The target was the Mut7-C RNAse domain-containing protein of Fervidicoccus fontis, or possibly one domain of it. Its site combined nonpolar strand and loop residues with a short helix and exposed backbone groups. All structures and binding effects reported here were computed, and none is an experimental finding.

Target sequence: MEKRFIVDCMLGNVARYLRILGYDTLYEIDISDDEIIEKAKKEDRIIITKDNLLWKKALSDGANAFLVKKSYSNTKDILCELKKNGLISLKFSPHNSRCPLCNGKLMISINQPLLKIHKNSEMRVYFVCQSCGNIYWIGKHFKNILKTLEDAEYEANRT

Starting 91-residue minibinder: DLEEALRLINQGADQFEQNGDTELAADFRDLAEAIGGGGRKAAEDARKRIKDKLKDPEKRAEFEKYFNELFNATSDSEALDKVIWIIMVAV

Predicted structure:
């Protein structure tokens, strides 16, 4: 069974990457610590946080929680730590990827280009969120995301 | 698995040939053979020919029909991921 997550408000980029990797990951900016713990217990999610107090309270209340090292400031280092602790795989699976914005499932389509983006009939492979309708493709931004995942994987496999 | 990914590509070629697109079918068979062992240059040559042929609306429609149906199948196989990556480079 793939692990499911809920990420505190400080770790929004981590949530985006976890979703791209295919993990069902909740993230809300205006969510209270009590609600995070409630959702984690109810839905069997692992809380990912840098907040020591949230982490302690979650464990005391019987929720699963992982405390990210305070020294880690970038998404790559945090993903590497999650991999090293057996919480995630860093392998990107296109057909299992989730919407980084809303956590919805993605459909893969070879369709006409987006009306607002294309000036010609260029053909591409698109990822379309079935929930919010957002459309993604393998462009320069997404290649940077894949580079971050690759770097995290490489670092995770060192000594 | 790579072998299954190559089988799925060749299955698409069989369908294109059945529809009368023998040249497109041959290019996809060349692509599968190149990826399966024929080498990087052969793969790049086949991809270029496919890209050029897919400028034709009828060939593009056949390509889109087969691969869209394949990509949205309910199977969560590693072979499907490999096909998606192979096709992303080809288009």
């Amino acid at each position: 069974m793939e692990k499911r997550f809920i990420v505190d408000c400080m770790l929004g980029n981590v949530a985006r990457y976890l979703r791209i990797l295919g993990y069902d990951t909740l993230y809300e900016i205006d969510i209270s610590d009590d609600e995070i713990i409630e959702k984690a217990k109810k839905e069997d999610r692992i809380i990912i946080t840098k907040d020591n107090l949230l982490w302690k309270k979650a464990l005391s209340d019987g929720a699963n929680a992982f405390l990210v090292k305070k020294s880690y400031s970038n998404t790559k280092d945090i993903l590497c730590e999650l991999k090293k602790n057996g919480l995630i795989s860093l392998k990107f699976s296109p057909h299992n990827s989730r919407c980084p914005l809303c956590n919805g499932k993605l459909m893969i389509s070879i369709n006409q280009p987006l009306l607002k983006i294309h000036k010609n009939s260029e053909m591409r492979v698109y990822f379309v969120c079935q929930s919010c309708g957002n459309i993604y493709w393998i462009g320069k931004h997404f290649k940077n995301i894949l580079k971050t995942l690759e770097d995290a994987e490489y670092e995770a496999n060192r000594t | 698995d790579l072998e299954e990914a190559l089988r799925l590509i060749n299955q698409g070629a069989d369908q294109f040939e059945q529809n009368g697109d023998t040249e497109l079918a041959a290019d996809f068979r060349d692509l599968a053979e190149a990826i399966g062992g024929g080498g990087r240059k052969a793969a790049e040559d086949a991809r270029k020919r496919i890209k050029d042929k897919l400028k034709d609306p009828e060939k593009r429609a056949e390509f889109e029909k087969y691969f869209n149906e394949l990509f949205n199948a309910t199977s969560d196989s590693e072979a499907l991921d490999k096909v998606i990556w192979i096709i992303m480079v080809a288009v």

The starting binder met the target mainly through helices 4 and 5. Each mutant was made from, and compared with, the template, meaning the best design so far. Residues cited up to position 91 are the binder's, and those from 92 onward are the target's.

## Phe16 to Tyr

Phe16, in helix 1, had no steady target contact. Its substitution by Tyr was predicted to be highly favorable, and this mutant became the template. Tyr16 lay against target Met123, and the pose shifted: Arg7 and Gln11 hydrogen-bonded to the backbone of Ile108 and Ile110, respectively, and Leu8 met Ile108, while helix 4 lost contacts. The gain probably reflected this recruitment of helix 1.

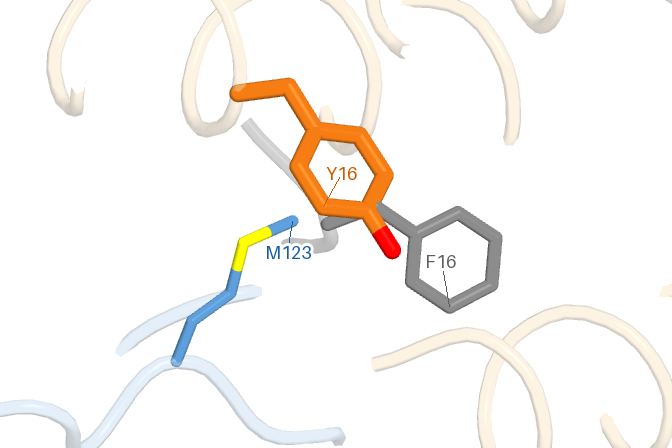
Phe16 to Tyr near Met123, with the old binder laid onto the new pose (old side chain gray, new orange, target residues blue). Here and below, any dashes link polar atoms that lie close in one sampled model; the description keeps to bonds found in a majority of the models.

## Met88 to Ile

Met88, in helix 5, rested against target Val125, Phe127 and Ile138. The binder with Ile here was a weaker predicted hit than the template. The shorter, branched side chain apparently could not reach Phe127, and the pose shifted, trading helix 1 contacts for earlier helix 4 ones.

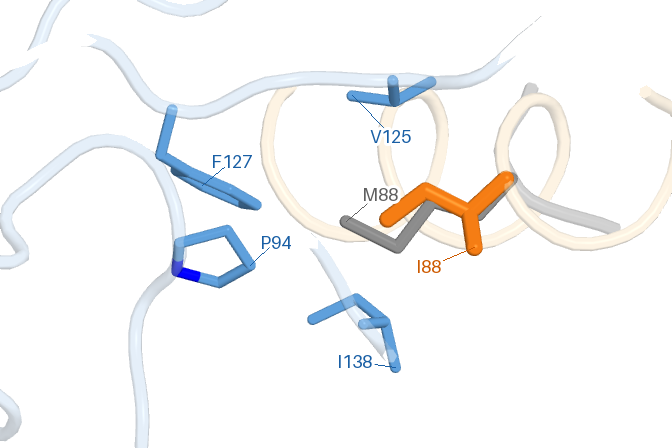
Met88 to Ile, with target Pro94, Val125, Phe127 and Ile138.

## Gly12 to Ala

Gly12, in helix 1, only grazed target Ile110 and Met123. The Ala variant was expected to bind more strongly and became the template. Contacts were essentially unchanged, so the benefit may have come from alanine's greater helix propensity.

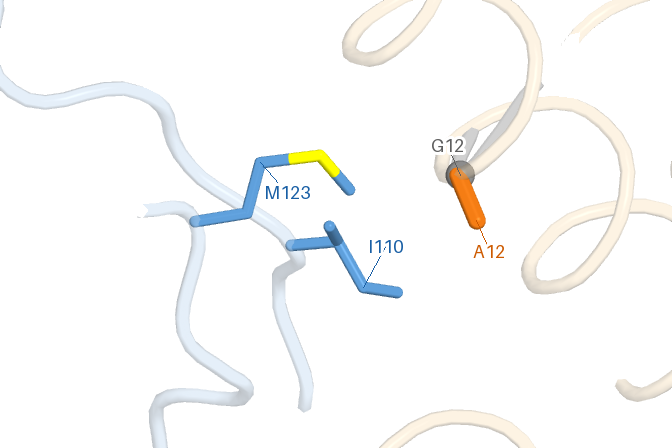
Gly12 to Ala, with target Ile110 and Met123.

## Gln18 to Leu and Leu80 to Phe

Gln18, in helix 1, had no steady target contact, and Leu80, in helix 5, touched target His95. With Leu and Phe in their respective places, predicted binding stayed about where it was, and the template was kept. Leu18 brushed the Ile117–Asn120 loop and Phe80 still met His95. New hydrogen bonds from Gln11 and Gln15 brought no evident net gain.

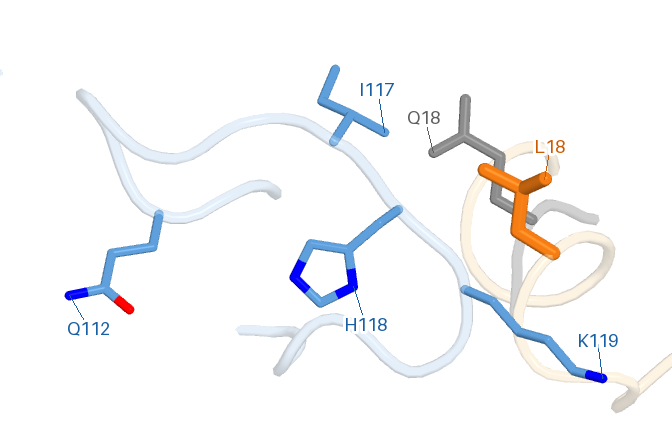
Gln18 to Leu, with target Gln112, Ile117, His118 and Lys119.

## Leu8 to Met and Ile84 to Val

Leu8 contacted target Ile108, while Ile84, in helix 5, bridged Pro94, His95 and Ile108. Together, the substitutions to Met8 and Val84 were predicted to be highly unfavorable. Met8 retained Ile108, but the smaller Val84 lost His95. Looser packing there was a plausible cause, although neither substitution was tested alone.

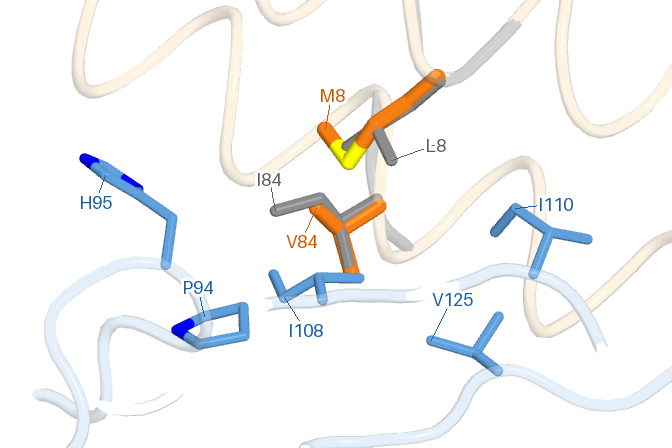
Leu8 to Met and Ile84 to Val, with target Pro94, His95, Ile108, Ile110 and Val125.

## Gln15 to Lys

Gln15, in helix 1, lay against target Ile110, Asn111 and Met123. The Lys mutant was a weaker hit than the template in the model. Lys15 kept only Met123, suggesting that a neutral amide fitted this partly nonpolar surface better than a charged amine.

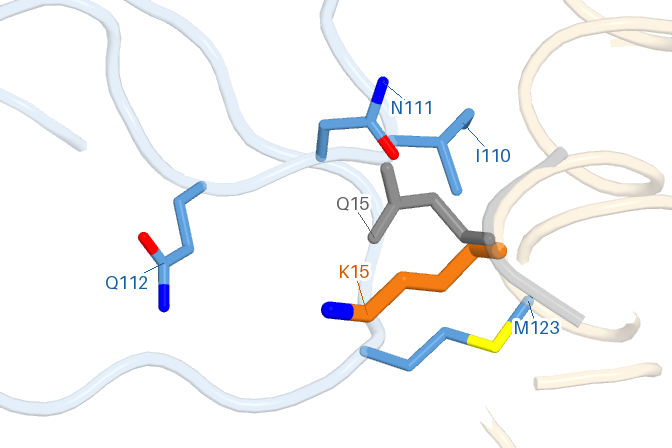
Gln15 to Lys, with target Ile110, Asn111, Gln112 and Met123.

## Lys53 to His and Val89 to Ala

Neither Lys53, in helix 3, nor Val89, in helix 5, made steady target contact. The variant with His53 and Ala89 showed stronger computed binding and became the template. Both positions remained out of contact, but hydrogen bonds appeared from Gln11 to Ser109, Gln15 to Asn111 and Asn19 to the Asn120 backbone. The effect was presumably indirect and could not be assigned to either substitution.

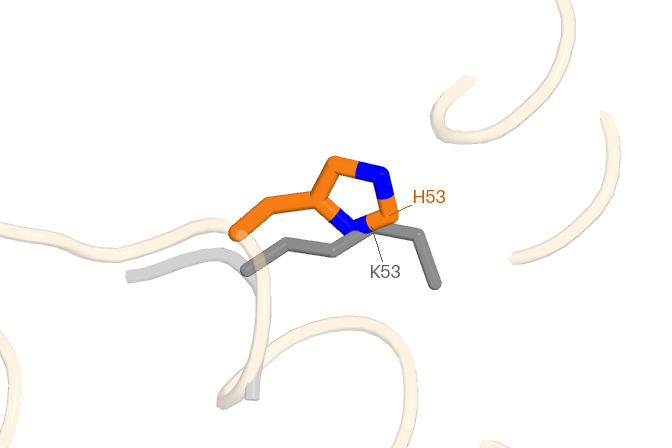
Lys53 to His, with no target residue close enough to be drawn.

## Trp85 to Leu

Trp85, in helix 5, covered target Phe92, Pro94 and Ile138. With Leu in its place, predicted binding got worse. Leu85 reached only Pro94, and Gln11 and Asn19 lost hydrogen bonds. The broad indole ring was probably needed to span this nonpolar patch.

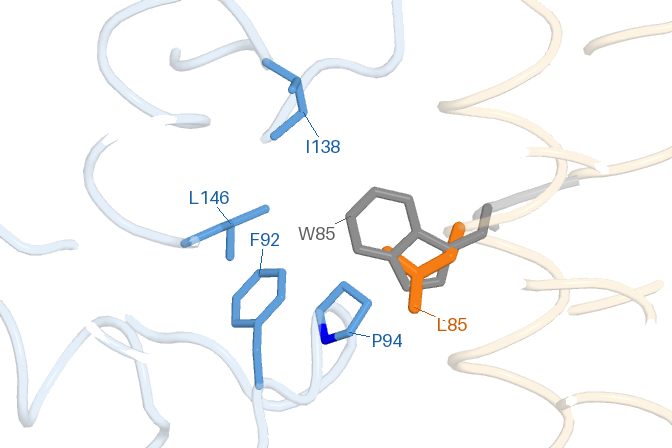
Trp85 to Leu, with target Phe92, Pro94, Ile138 and Leu146.

## Arg7 to Leu and Gln11 to Asn

Arg7 hydrogen-bonded to the target's Ile108 backbone, and Gln11 to Ser109 and the Ile110 backbone. Substitution by Leu7 and Asn11 was modelled as highly unfavorable. Leu7 made no steady contact, Asn11 merely skimmed Ile110, and Asn19 lost its loop contacts. Leucine's side chain cannot hydrogen-bond and asparagine was probably too short, but their separate costs were unresolved.

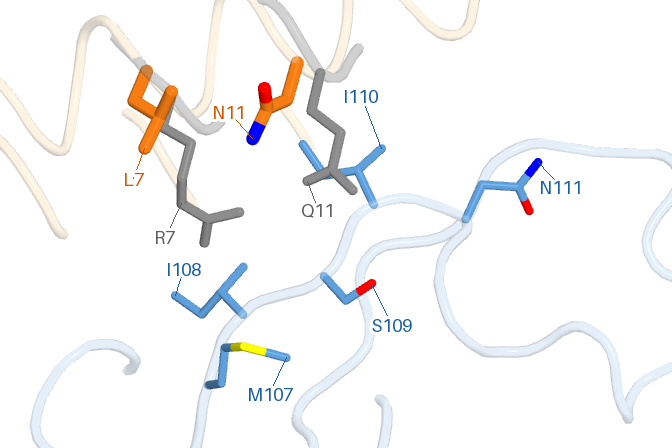
Arg7 to Leu and Gln11 to Asn, with target Met107 through Asn111.

## Asp81 to Asn

Asp81, in helix 5, touched target Pro94 and hydrogen-bonded to Ser93 and to both the side chain and backbone of His95. The binder with Asn here was a far weaker predicted hit, and the model could not place it reliably. Asn lacks the charge and replaces an acceptor oxygen with a donor group, which likely disrupted this network.

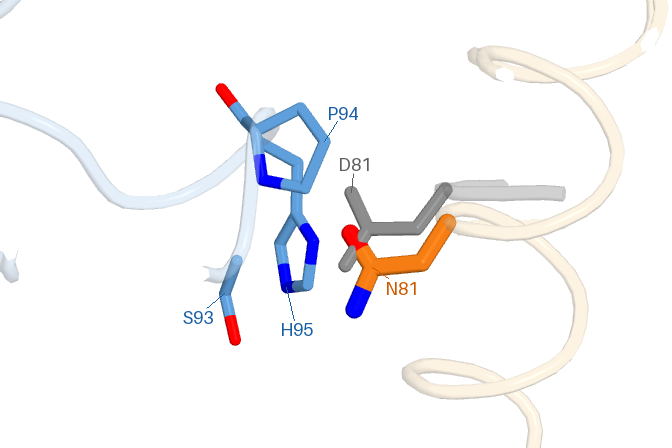
Asp81 to Asn, with target Ser93, Pro94 and His95.

## Ala12 to Ile

In the current template, Ala12 sat against target Ile110. The Ile variant was expected to bind far more weakly. Ile12 met Met123 instead, Gln11 and Asn19 lost backbone hydrogen bonds, and Ile87 left Ile110. A space that accommodated Gly and Ala was apparently too tight for a bulky, branched residue.

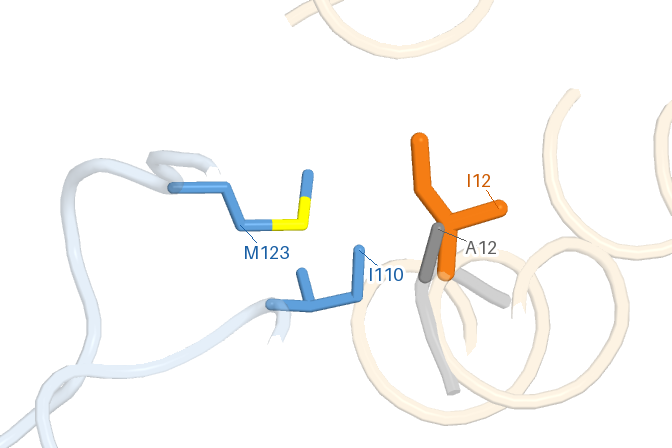
Ala12 to Ile, with target Ile110 and Met123.

## Gln11 to Tyr

Gln11 lay along target Ser109 and Ile110, hydrogen-bonding to both. With Tyr there, computed binding got worse. Tyr11 kept the packing and the Ile110 backbone bond but not the bond to Ser109, while Arg7, Ala12 and Gln15 lost interactions. The ring may have disturbed the seating of helix 1.

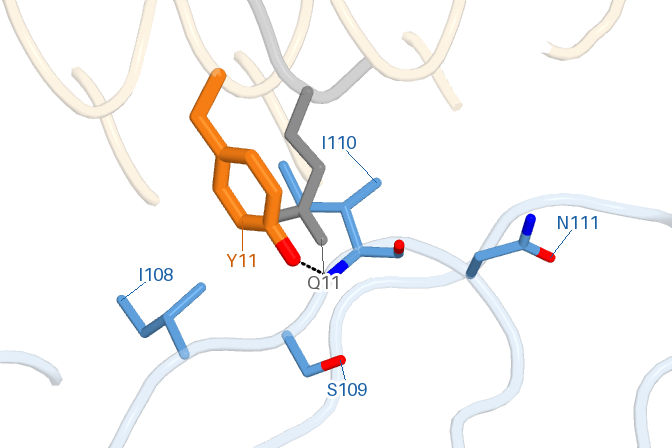
Gln11 to Tyr, with target Ile108 through Asn111.

## Val91 to Asn

The C-terminal Val91 contacted target Met123 and Arg124. Its substitution by Asn was predicted to be highly unfavorable. Asn91 retained only Met123, and Gln11, Ala12 and Gln15 lost interactions, suggesting that a nonpolar residue here helped hold neighboring contacts in place.

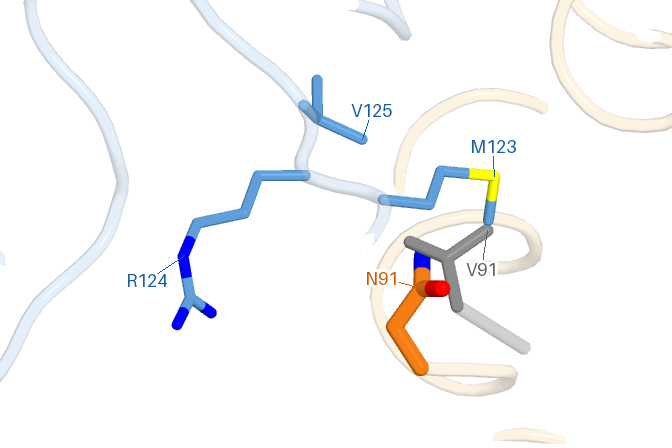
Val91 to Asn, with target Met123, Arg124 and Val125.

## Ile84 to Asn

Ile84 lay among target Pro94, His95 and Ile108. The Asn mutant was a much weaker predicted hit. Like Val84, Asn84 lost His95; Ala12, Trp85 and Ile87 also lost contacts, although Met88 and Val91 gained some. The position appeared to need isoleucine's size, and burying an amide probably added a cost.

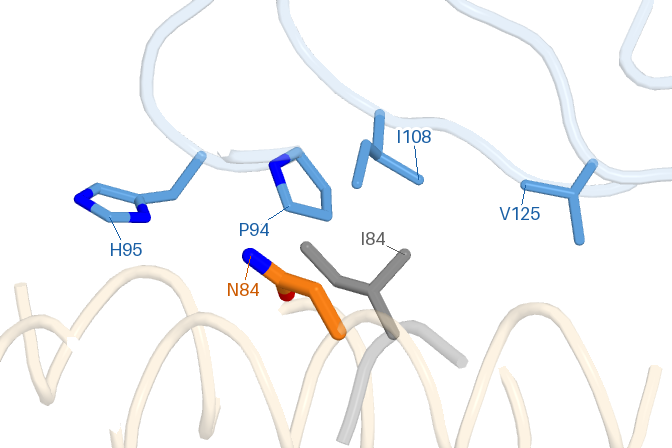
Ile84 to Asn, with target Pro94, His95, Ile108 and Val125.

## Glu4 to His and Ser77 to Thr

Glu4, in helix 1, lightly touched target Ile108, and Ser77, in helix 5, hydrogen-bonded to His95. The variant with His4 and Thr77 showed far weaker modelled binding. His4 had no steady contact, Thr77 touched His95 without the hydrogen bond, and Arg7, Gln11 and Asn19 lost bonds. Either substitution could have been responsible.

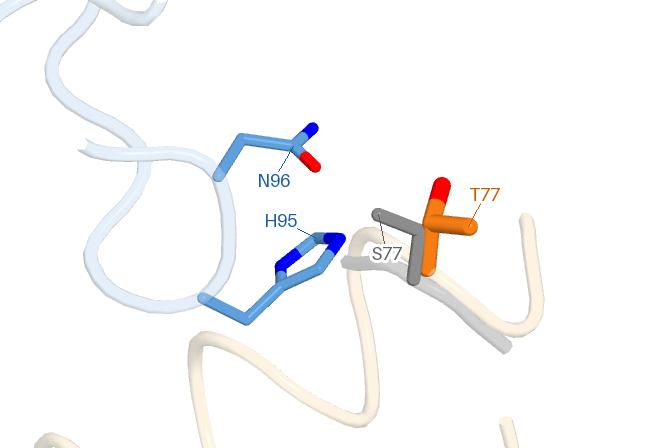
Ser77 to Thr, with target His95 and Asn96.

## Gln18 to Glu

Gln18 now rested against target Ile117. With Glu there, predicted binding stayed roughly level, and the template was kept. Glu18 only brushed His118 and Lys119, and Val91 lost Arg124. As the earlier Leu result also suggested, this position seemed peripheral and tolerant.

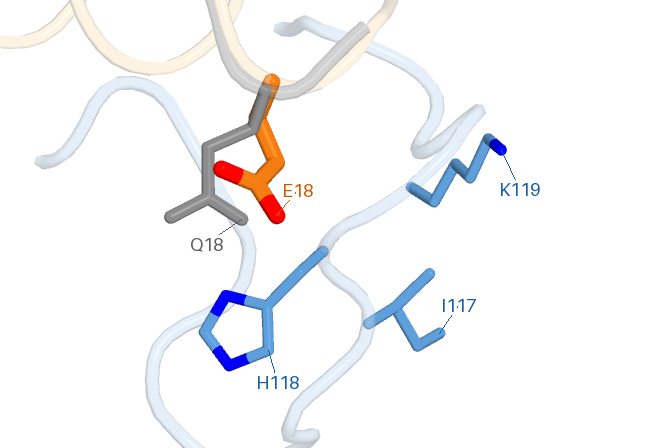
Gln18 to Glu, with target Ile117, His118 and Lys119.

## Final design and target preferences

The best design carried Phe16 to Tyr, Gly12 to Ala, Lys53 to His and Val89 to Ala. It was predicted to bind far better than the start, through a confidently modelled interface formed mainly by helices 1 and 5.

Final sequence: DLEEALRLINQAADQYEQNGDTELAADFRDLAEAIGGGGRKAAEDARKRIKDHLKDPEKRAEFEKYFNELFNATSDSEALDKVIWIIMAAV

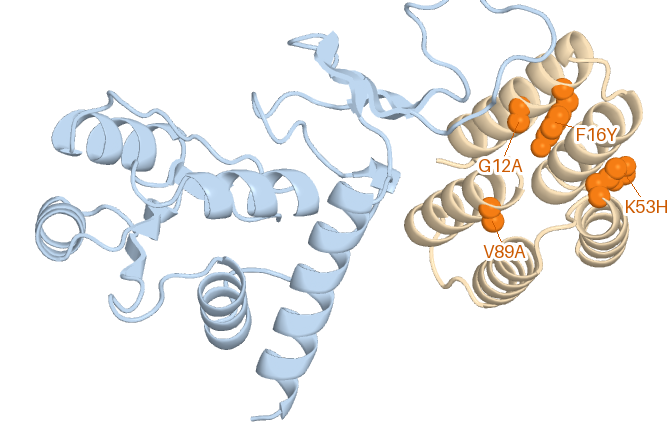
The final complex, with the target pale blue, the binder pale orange and side chains differing from the start as orange spheres.

On helix 5, the predictions favored the Asp81 carboxylate at target Ser93 and His95, surrounded by nonpolar side chains with enough reach: Ile84 at Pro94, His95 and Ile108, Trp85 over Phe92, Pro94 and Ile138, and Met88 extending to Phe127. Just beyond the helix, nonpolar Val91 was preferred beside Met123.

On helix 1, they favored Tyr16 against Met123, a small Ala12 facing Ile110, and neutral Gln11 and Gln15 bonding along Ser109 to Asn111. Arg7 and Ser77 also supplied hydrogen bonds, but were changed only in pairs. Position 18 tolerated varied chemistry. The predictions argued against neutralizing Asp81, shrinking the nonpolar anchors, placing Asn at 84 or 91, adding bulk at 11 or beyond Ala at 12, and introducing Lys at 15.